# Side-chain swaps in a minibinder against a DjlA N-terminal domain protein

The target was a co-chaperone DjlA N-terminal domain-containing protein from Synechococcales. Its binding site consisted of a short loop and neighbouring helices bearing both hydrophobic and charged side chains.

Target sequence: MQPKRGSTARRSGKYAQLVASNETKVMSDALTLAQMGCVVPAFMTDAEAFAAVALAAVSCDGALGRDEAHALRRQLEFRYPYRERSEAAMGELFDQLLSLLRQEGVDGLISKALPALSSLQQESALAVAAQLVHSDREVSKEEAAFLEDLACKLDLPSERARIVIQAISALNRDSLLS

Starting 63-residue binder: MTKEEIAKEIVELGVEYLEEDMETFVELPDEVEELVGISPGQFLWKLIDSREKLEEMIAERLN

Computed backbone of the complex, before any changes:
């Protein structure tokens, strides 16, 4: 960024404050990037990323069934911040995600989404993804492989990710046998 | 064909592509977008809510 010309030390108090404020902003941005732990800037917002993980889950076998599509909307539409967005805003969101899915595939979509999510948000996204793959009552080999691969990529202990997947499986078990 | 009949056929084709291959789906909505001004994301989000409402929306946009 080109330094501003014209301000001089003749107004030293005010000018010094502006310079210090600008330096603090620059250090804060660098600290934010370092705290992400990936040294790569976030590609998307957390809202886009959470929806991206959900979209990846319903798309992981290459197709989107009617039940999976319906489950996708149900998982998002009542959550903050999606419940506060218009139909048009959600359409634009999915325009962006569908474009990225076409360009990068499911793996690329996940790779770009995860850095934008905190550890707690990643845990929630994993739970939503697990629920979505149960939407047609059976989990295919492809869907199971997707969940295991996702779990390995999270900023969570592996045992915690495994517990989330198991809890959702238990929720969906057809369990009143005998 | 009436506008309503054309709209139903457009939605049916989009659903068939969505159920076959998500990568193909984005190409079909591009054709729909050219005809009726509805983006792929709008198509998907509205279809999930109600097929009938999507058909009505498309029919209103056909000239």
């Amino acid at each position: 960024m080109q330094p501003k010309r014209g301000s001089t030390a003749r107004r030293s108090g005010k000018y010094a404050q502006l310079v210090a404020s600008n330096e603090t902003k620059v250090m804060s941005d660098a600290l934010t990037l370092a705290q992400m732990g990936c040294v790569v800037p976030a590609f998307m917002t957390d809202a886009e990323a959470f929806a991206a993980v959900a979209l990846a889950a319903v798309s992981c076998d290459g197709a989107l069934g009617r039940d999976e599509a319906h489950a996708l909307r149900r998982q998002l539409e009542f959550r903050y911040p999606y419940r506060e967005r218009s139909e048009a805003a959600m359409g634009e969101l999915f325009d962006q995600l569908l474009s990225l899915l076409r360009q990068e595939g499911v793996d690329g979509l996940i790779s770009k989404a995860l850095p934008a999510l905190s550890s707690l948000q990643q845990e929630s996204a994993l739970a939503v993804a697990a629920q979505l793959v149960h939407s047609d009552r059976e989990v295919s080999k492809e869907e199971a492989a997707f969940l295991e691969d996702l779990a390995c990529k999270l900023d969570l202990p592996s045992e915690r990710a495994r517990i989330v997947i198991q809890a959702i499986s238990a929720l969906n078990r057809d369990s009143l046998l005998s | 064909m009436t506008k309503e009949e054309i709209a139903k056929e457009i939605v049916e084709l989009g659903v068939e592509y969505l159920e076959e291959d998500m990568e193909t789906f984005v190409e079909l909505p591009d054709e729909v977008e050219e005809l009726v001004g509805i983006s792929p994301g709008q198509f998907l989000w509205k279809l999930i809510d109600s097929r009938e409402k999507l058909e009505e929306m498309i029919a209103e946009r056909l000239n």

All structures and binding effects here are a model's predictions, plausible but unmeasured. Each mutant was made from, and compared with, the baseline, meaning the best design up to that point.

## Phenylalanine in place of Val26

The binder was modified with phenylalanine in place of Val26, and its predicted affinity rose sharply. Both side chains lay against target Leu98 and Arg102 from helix 2, but the larger ring probably covered them better. Binder Lys46 gained a salt bridge to target Glu87, while binder Glu27 lost its bridge to target Arg102. This became the baseline.

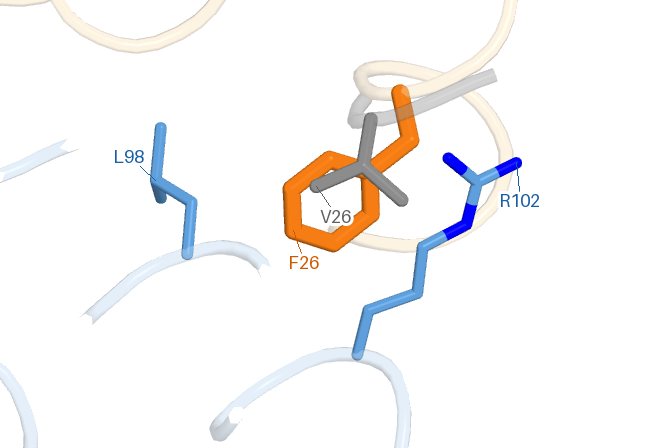
Phenylalanine (orange) in place of Val26 (gray), with target Leu98 and Arg102 (blue). These views use one predicted model apiece and draw its polar contacts as dashes; a bond that most other predictions lack is treated as absent in the text.

## Asparagine in place of Lys46

Asparagine in place of Lys46 was expected to lower affinity greatly. The helix 3 lysine had paired with target Glu87, whereas the shorter, neutral amide only grazed target Arg73 and Glu87. The missing salt bridge was the likely cost.

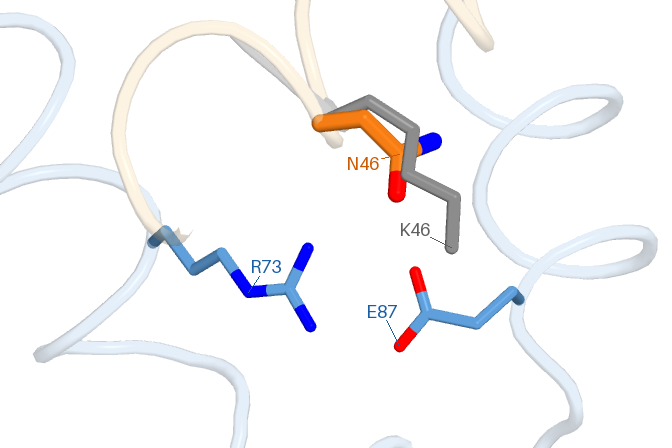
Asparagine in place of Lys46 near target Arg73 and Glu87, with the old binder overlaid on the new pose.

## Methionine in place of Ile48

Against the baseline, methionine in place of Ile48 was predicted to be far better, and it was kept. This helix 3 position retained its contacts with target Ala69, His70 and Arg73 and added target Leu72 and Phe94 as the pose shifted. The longer, flexible chain apparently reached hydrophobic surface that branched isoleucine could not.

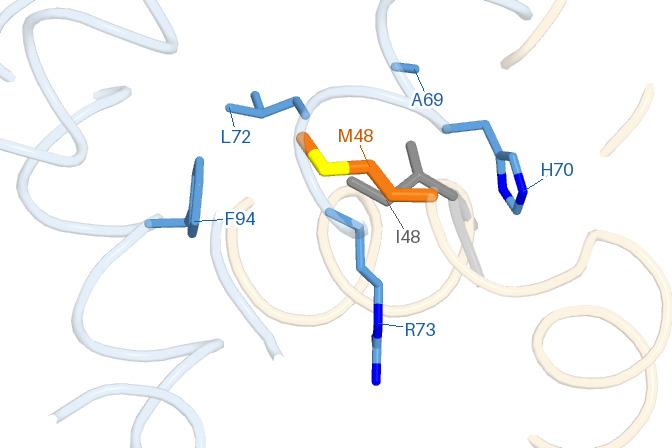
Methionine in place of Ile48, with target Ala69, His70, Leu72, Arg73 and Phe94.

## Arginine in place of Leu18

With arginine in place of Leu18, modelled affinity fell steeply. The helix 1 leucine had rested on target Leu64 and shared a backbone hydrogen bond with it. Arginine held no stable contact, the binder moved, and its Met22 lost a backbone bond to target Gly62, suggesting a looser grip on the loop.

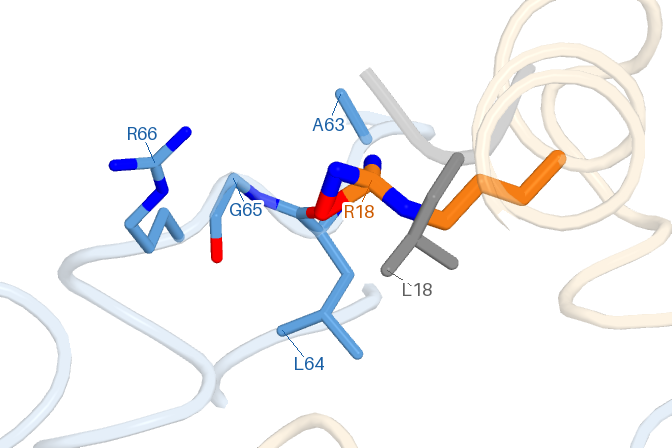
Arginine in place of Leu18, with target Ala63 through Arg66.

## Aspartate in place of Glu23

Aspartate in place of Glu23 was expected to leave affinity intact. Neither acid engaged the target steadily from helix 2, so shortening the chain presumably mattered little. The baseline stayed.

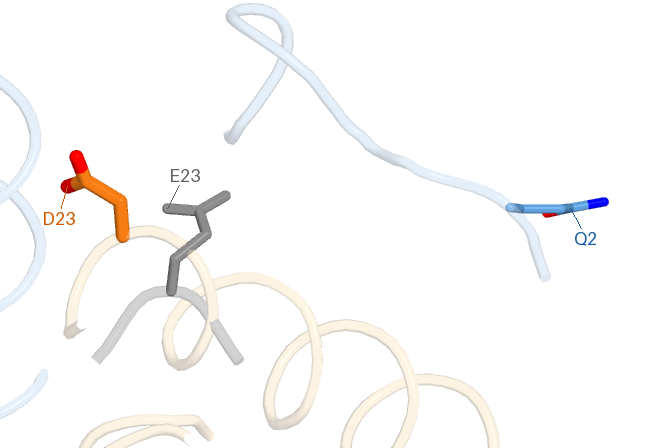
Aspartate in place of Glu23, with target Gln2.

## Aspartate in place of Glu19, isoleucine in place of Pro40

This pair was computed to be about equivalent to the baseline and was not kept. Binder position 19 still only brushed the target, while Ile40 in helix 3 settled against target Leu98, which proline had scarcely reached. Binder Leu18 lost its backbone bond to target Leu64, so gains and losses may have cancelled.

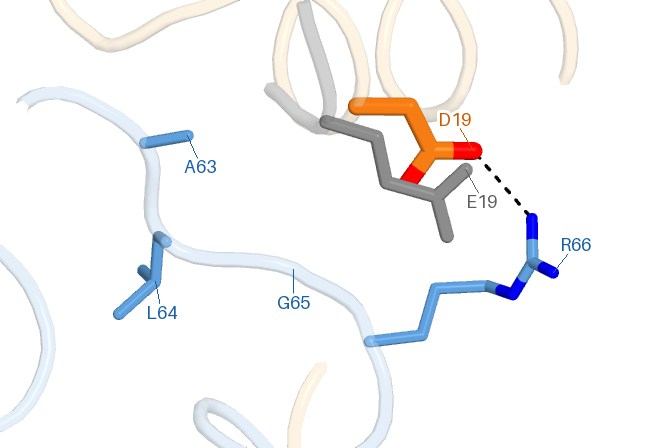
Aspartate in place of Glu19, with target Ala63 through Arg66.

## Glycine in place of Glu19, phenylalanine in place of Leu44

The binder took both swaps, and predicted affinity dropped sharply. From helix 3, Phe44 added target Leu55, Leu72 and Phe94 to leucine's partners, Leu64 and Leu98. However, the pose shifted and both backbone bonds to the target loop disappeared. The ring may have been too bulky, or glycine may have destabilized helix 1.

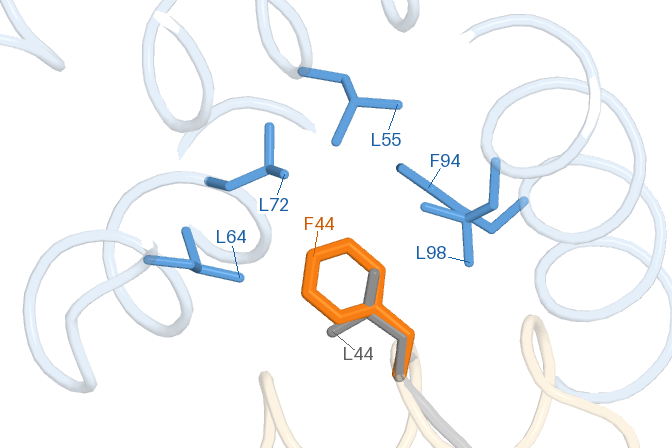
Phenylalanine in place of Leu44, with target Leu55, Leu64, Leu72, Phe94 and Leu98.

## Tyrosine in place of Asp21

Tyrosine in place of Asp21 was expected to weaken binding greatly. The aspartate, in a binder loop, had only skimmed target Gly62 and Ala63, and tyrosine found no lasting partner. The damage looked indirect, since the binder shifted and lost salt bridges to target Arg73, Glu87 and Arg102.

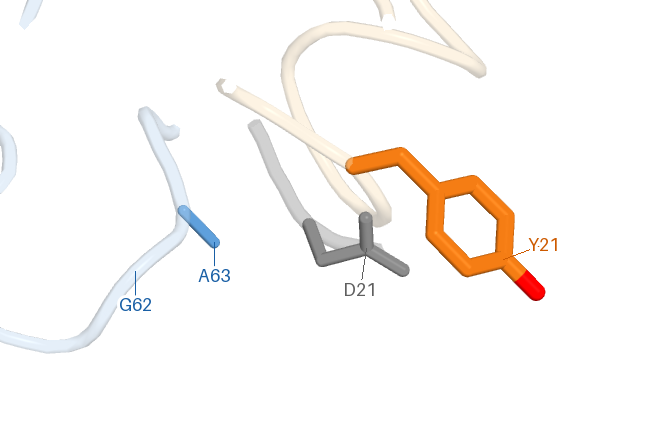
Tyrosine in place of Asp21, with target Gly62 and Ala63.

## Asparagine in place of Met48

Relative to the baseline, asparagine in place of Met48 was predicted to be far worse. It gained a hydrogen bond to the backbone of target Ala69 but gave up target Leu72 and Phe94. That supported the idea that hydrophobic reach mattered here.

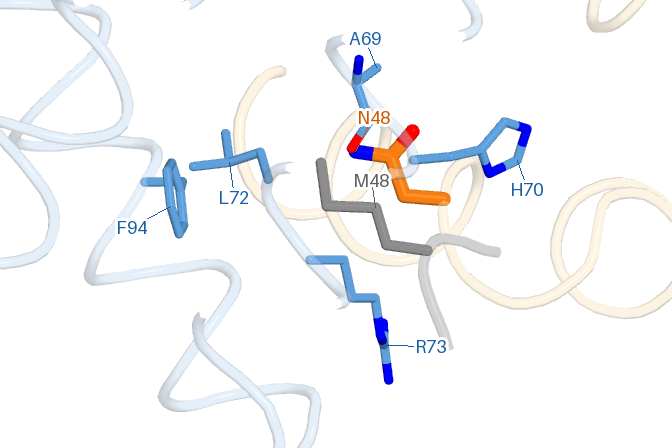
Asparagine in place of Met48, with target Ala69, His70, Leu72, Arg73 and Phe94.

## Aspartate in place of Glu23, glutamate in place of Gln42

With these two swaps, modelled affinity held steady, and the baseline stayed. Although the pose moved, binder position 23 remained out of steady contact, and position 42 in helix 3 still only grazed target Gly91 and Asp95. Both seemed peripheral.

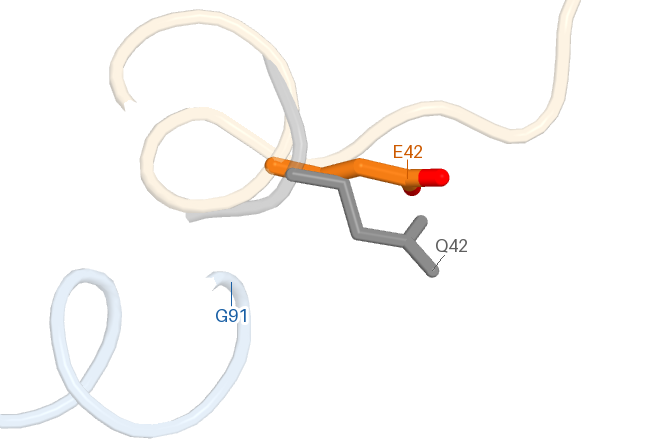
Glutamate in place of Gln42 near target Gly91, with the old binder overlaid on the new pose.

## Tyrosine in place of Pro40, serine in place of Leu44

These helix 3 swaps were expected to lower affinity greatly. Tyr40 leaned on target Leu98, but small, polar Ser44 lost target Leu64 and hardly reached Leu98. Losing leucine's hydrophobic bulk was a plausible cause, though neither swap was tested alone.

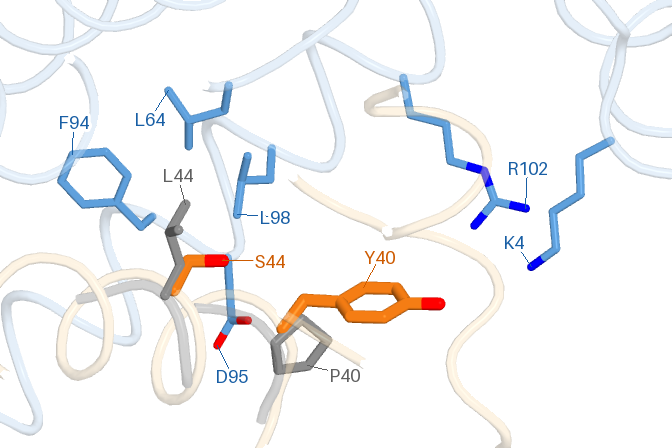
Tyrosine in place of Pro40 and serine in place of Leu44, with target Leu64, Phe94, Asp95 and Leu98.

## Isoleucine in place of Leu18, tyrosine in place of Phe26

This mutant was computed to be worse than the baseline. In a shifted pose, binder Ile18 still touched target Leu64 but lacked the backbone bond. Binder Tyr26 kept phenylalanine's contacts with target Leu98, Leu101 and Arg102. The contacts did not reveal which swap was responsible.

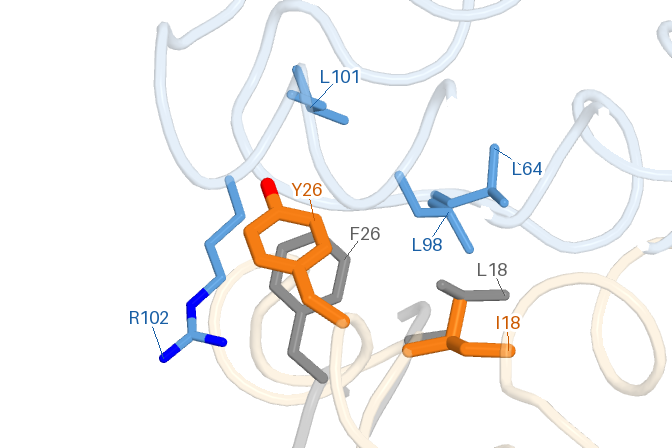
Isoleucine in place of Leu18 and tyrosine in place of Phe26, with target Leu64, Leu98, Leu101 and Arg102.

## Tyrosine in place of Met22, glutamine in place of Phe26

Helix 2 received both swaps, and predicted affinity fell. Binder Tyr22 preserved the backbone bond to target Gly62 and traded target Ala63 for Leu101. Binder Gln26 made only glancing contact with target Leu98 and Arg102. The lost ring packing may explain the decline, though tyrosine could have contributed.

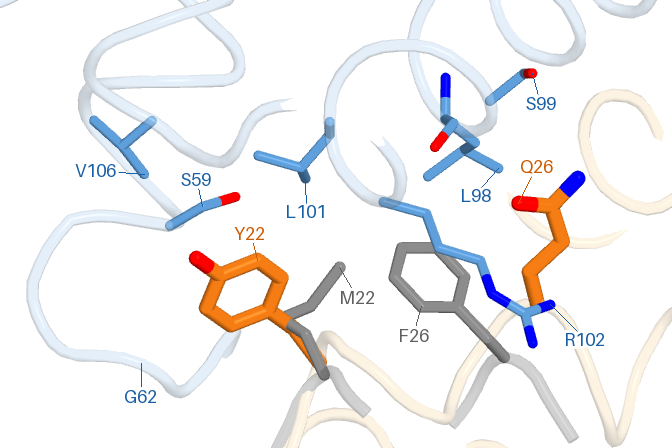
Tyrosine in place of Met22 and glutamine in place of Phe26, with target Gly62, Leu98, Leu101 and Arg102.

## Glutamate in place of Arg51

Glutamate in place of Arg51 was expected to raise affinity, and it joined the baseline. The helix 4 arginine had no stable partner and, in the starting design, sat near the like charge of target Arg66. Reversing the charge produced a salt bridge with that residue, the likely source of the gain.

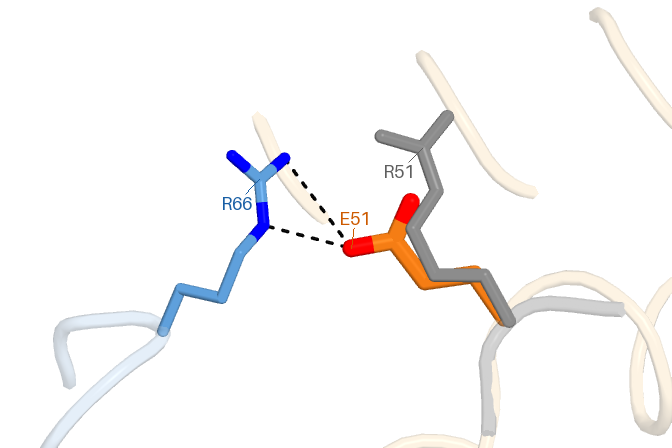
Glutamate in place of Arg51, with target Arg66.

## Arginine in place of Leu18, on the Glu51 baseline

Against the updated baseline, arginine in place of Leu18 was predicted to be far worse. Once again the pose shifted, and this position lost both its packing and its backbone bond with target Leu64.

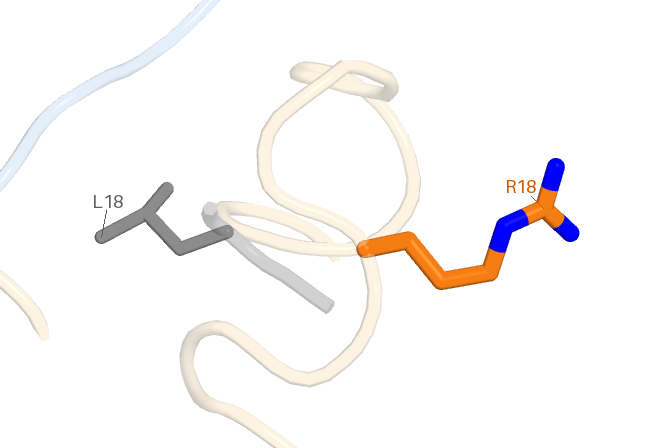
Arginine in place of Leu18, with the old binder overlaid on the new pose.

## Arginine in place of Leu18, alanine in place of Val36

With this pair, modelled affinity fell steeply. Binder Arg18 hydrogen-bonded to the backbone of target Leu64, but leucine's packing and both backbone-to-backbone bonds to the loop were gone. Position 36 in helix 2 had no steady target contact before or after.

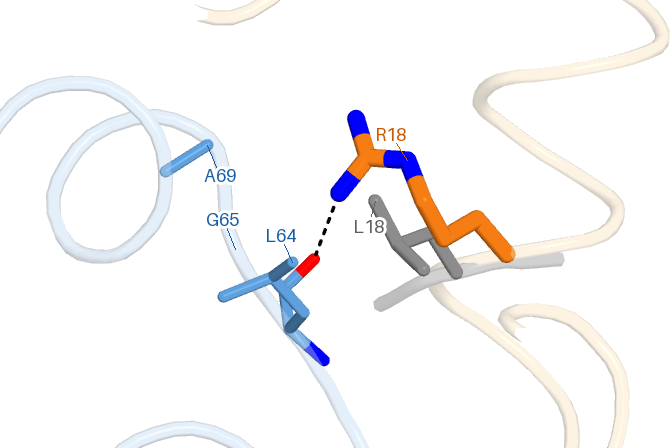
Arginine in place of Leu18, with target Leu64, Gly65 and Ala69.

## Arginine in place of Leu18, valine in place of Pro29

Together, these swaps were expected to raise affinity, and both were kept. Binder Arg18 retained the packing and backbone bond with target Leu64 and added another hydrogen bond to that backbone. Binder Glu19 gained a salt bridge and a hydrogen bond with target Arg66.

Arginine alone had fared badly on the same baseline, so valine made the difference in this context, although position 29 had no steady target contact either way. Perhaps removing proline from helix 2 let the binder seat arginine differently.

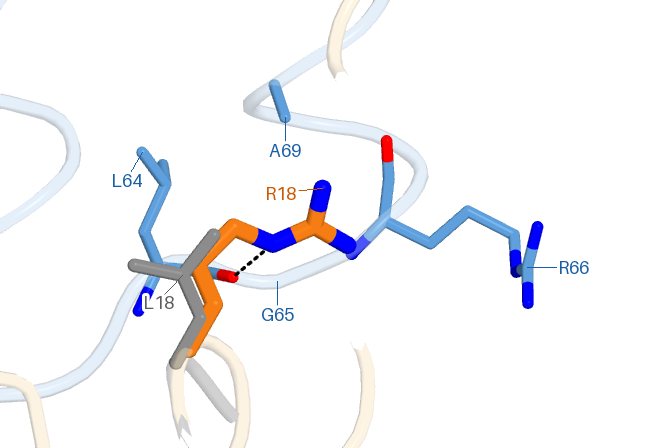
Arginine in place of Leu18, with target Leu64, Gly65, Arg66 and Ala69.

## The resulting design and what the target wants

That mutant was the best overall, predicted to bind far better than the start, with a confidently modelled interface. It carried Arg18, Phe26, Val29, Met48 and Glu51.

Final sequence: MTKEEIAKEIVELGVEYREEDMETFFELVDEVEELVGISPGQFLWKLMDSEEKLEEMIAERLN

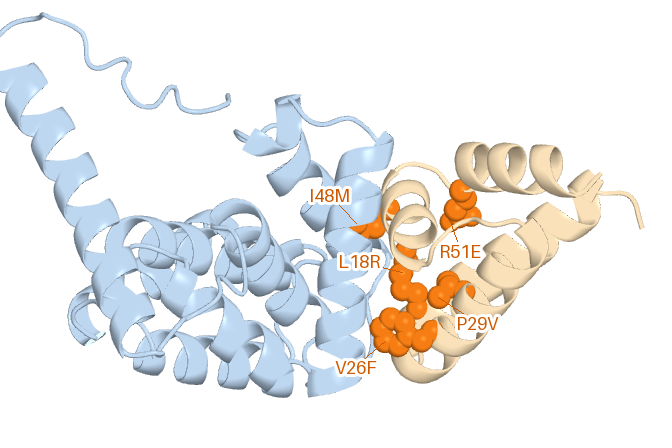
The final complex, with the target pale blue, the binder pale orange and side chains that differ from the start as orange spheres.

The predictions favored a hydrophobic centre: phenylalanine at binder position 26 over target Leu98, Leu101 and Arg102, a long, flexible chain at 48 reaching target Leu72 and Phe94, and probably a medium-sized leucine at 44. Binder Trp45 lay across target Arg73, Leu76, Glu77, Met90 and Phe94, and binder Ser39 and Gly41 hydrogen-bonded to target Asp95, though none of these three was varied.

Around that centre, the favored designs matched charges, pairing binder Lys46 with target Glu87 and binder Glu51 with target Arg66. Binder Glu19, Asp30 and Asp49 also met target Arg66, Arg102 and Arg73, respectively. Binder positions 18 and 22 held the target loop through backbone bonds to Leu64 and Gly62.

The predictions argued against short, neutral polar residues at binder positions 46 and 48, tyrosine at 21, and arginine at 18 without valine at 29. Less certainly, because the swaps came in pairs, they disfavored more polar residues at 26 and either a bulky ring or a small polar chain at 44.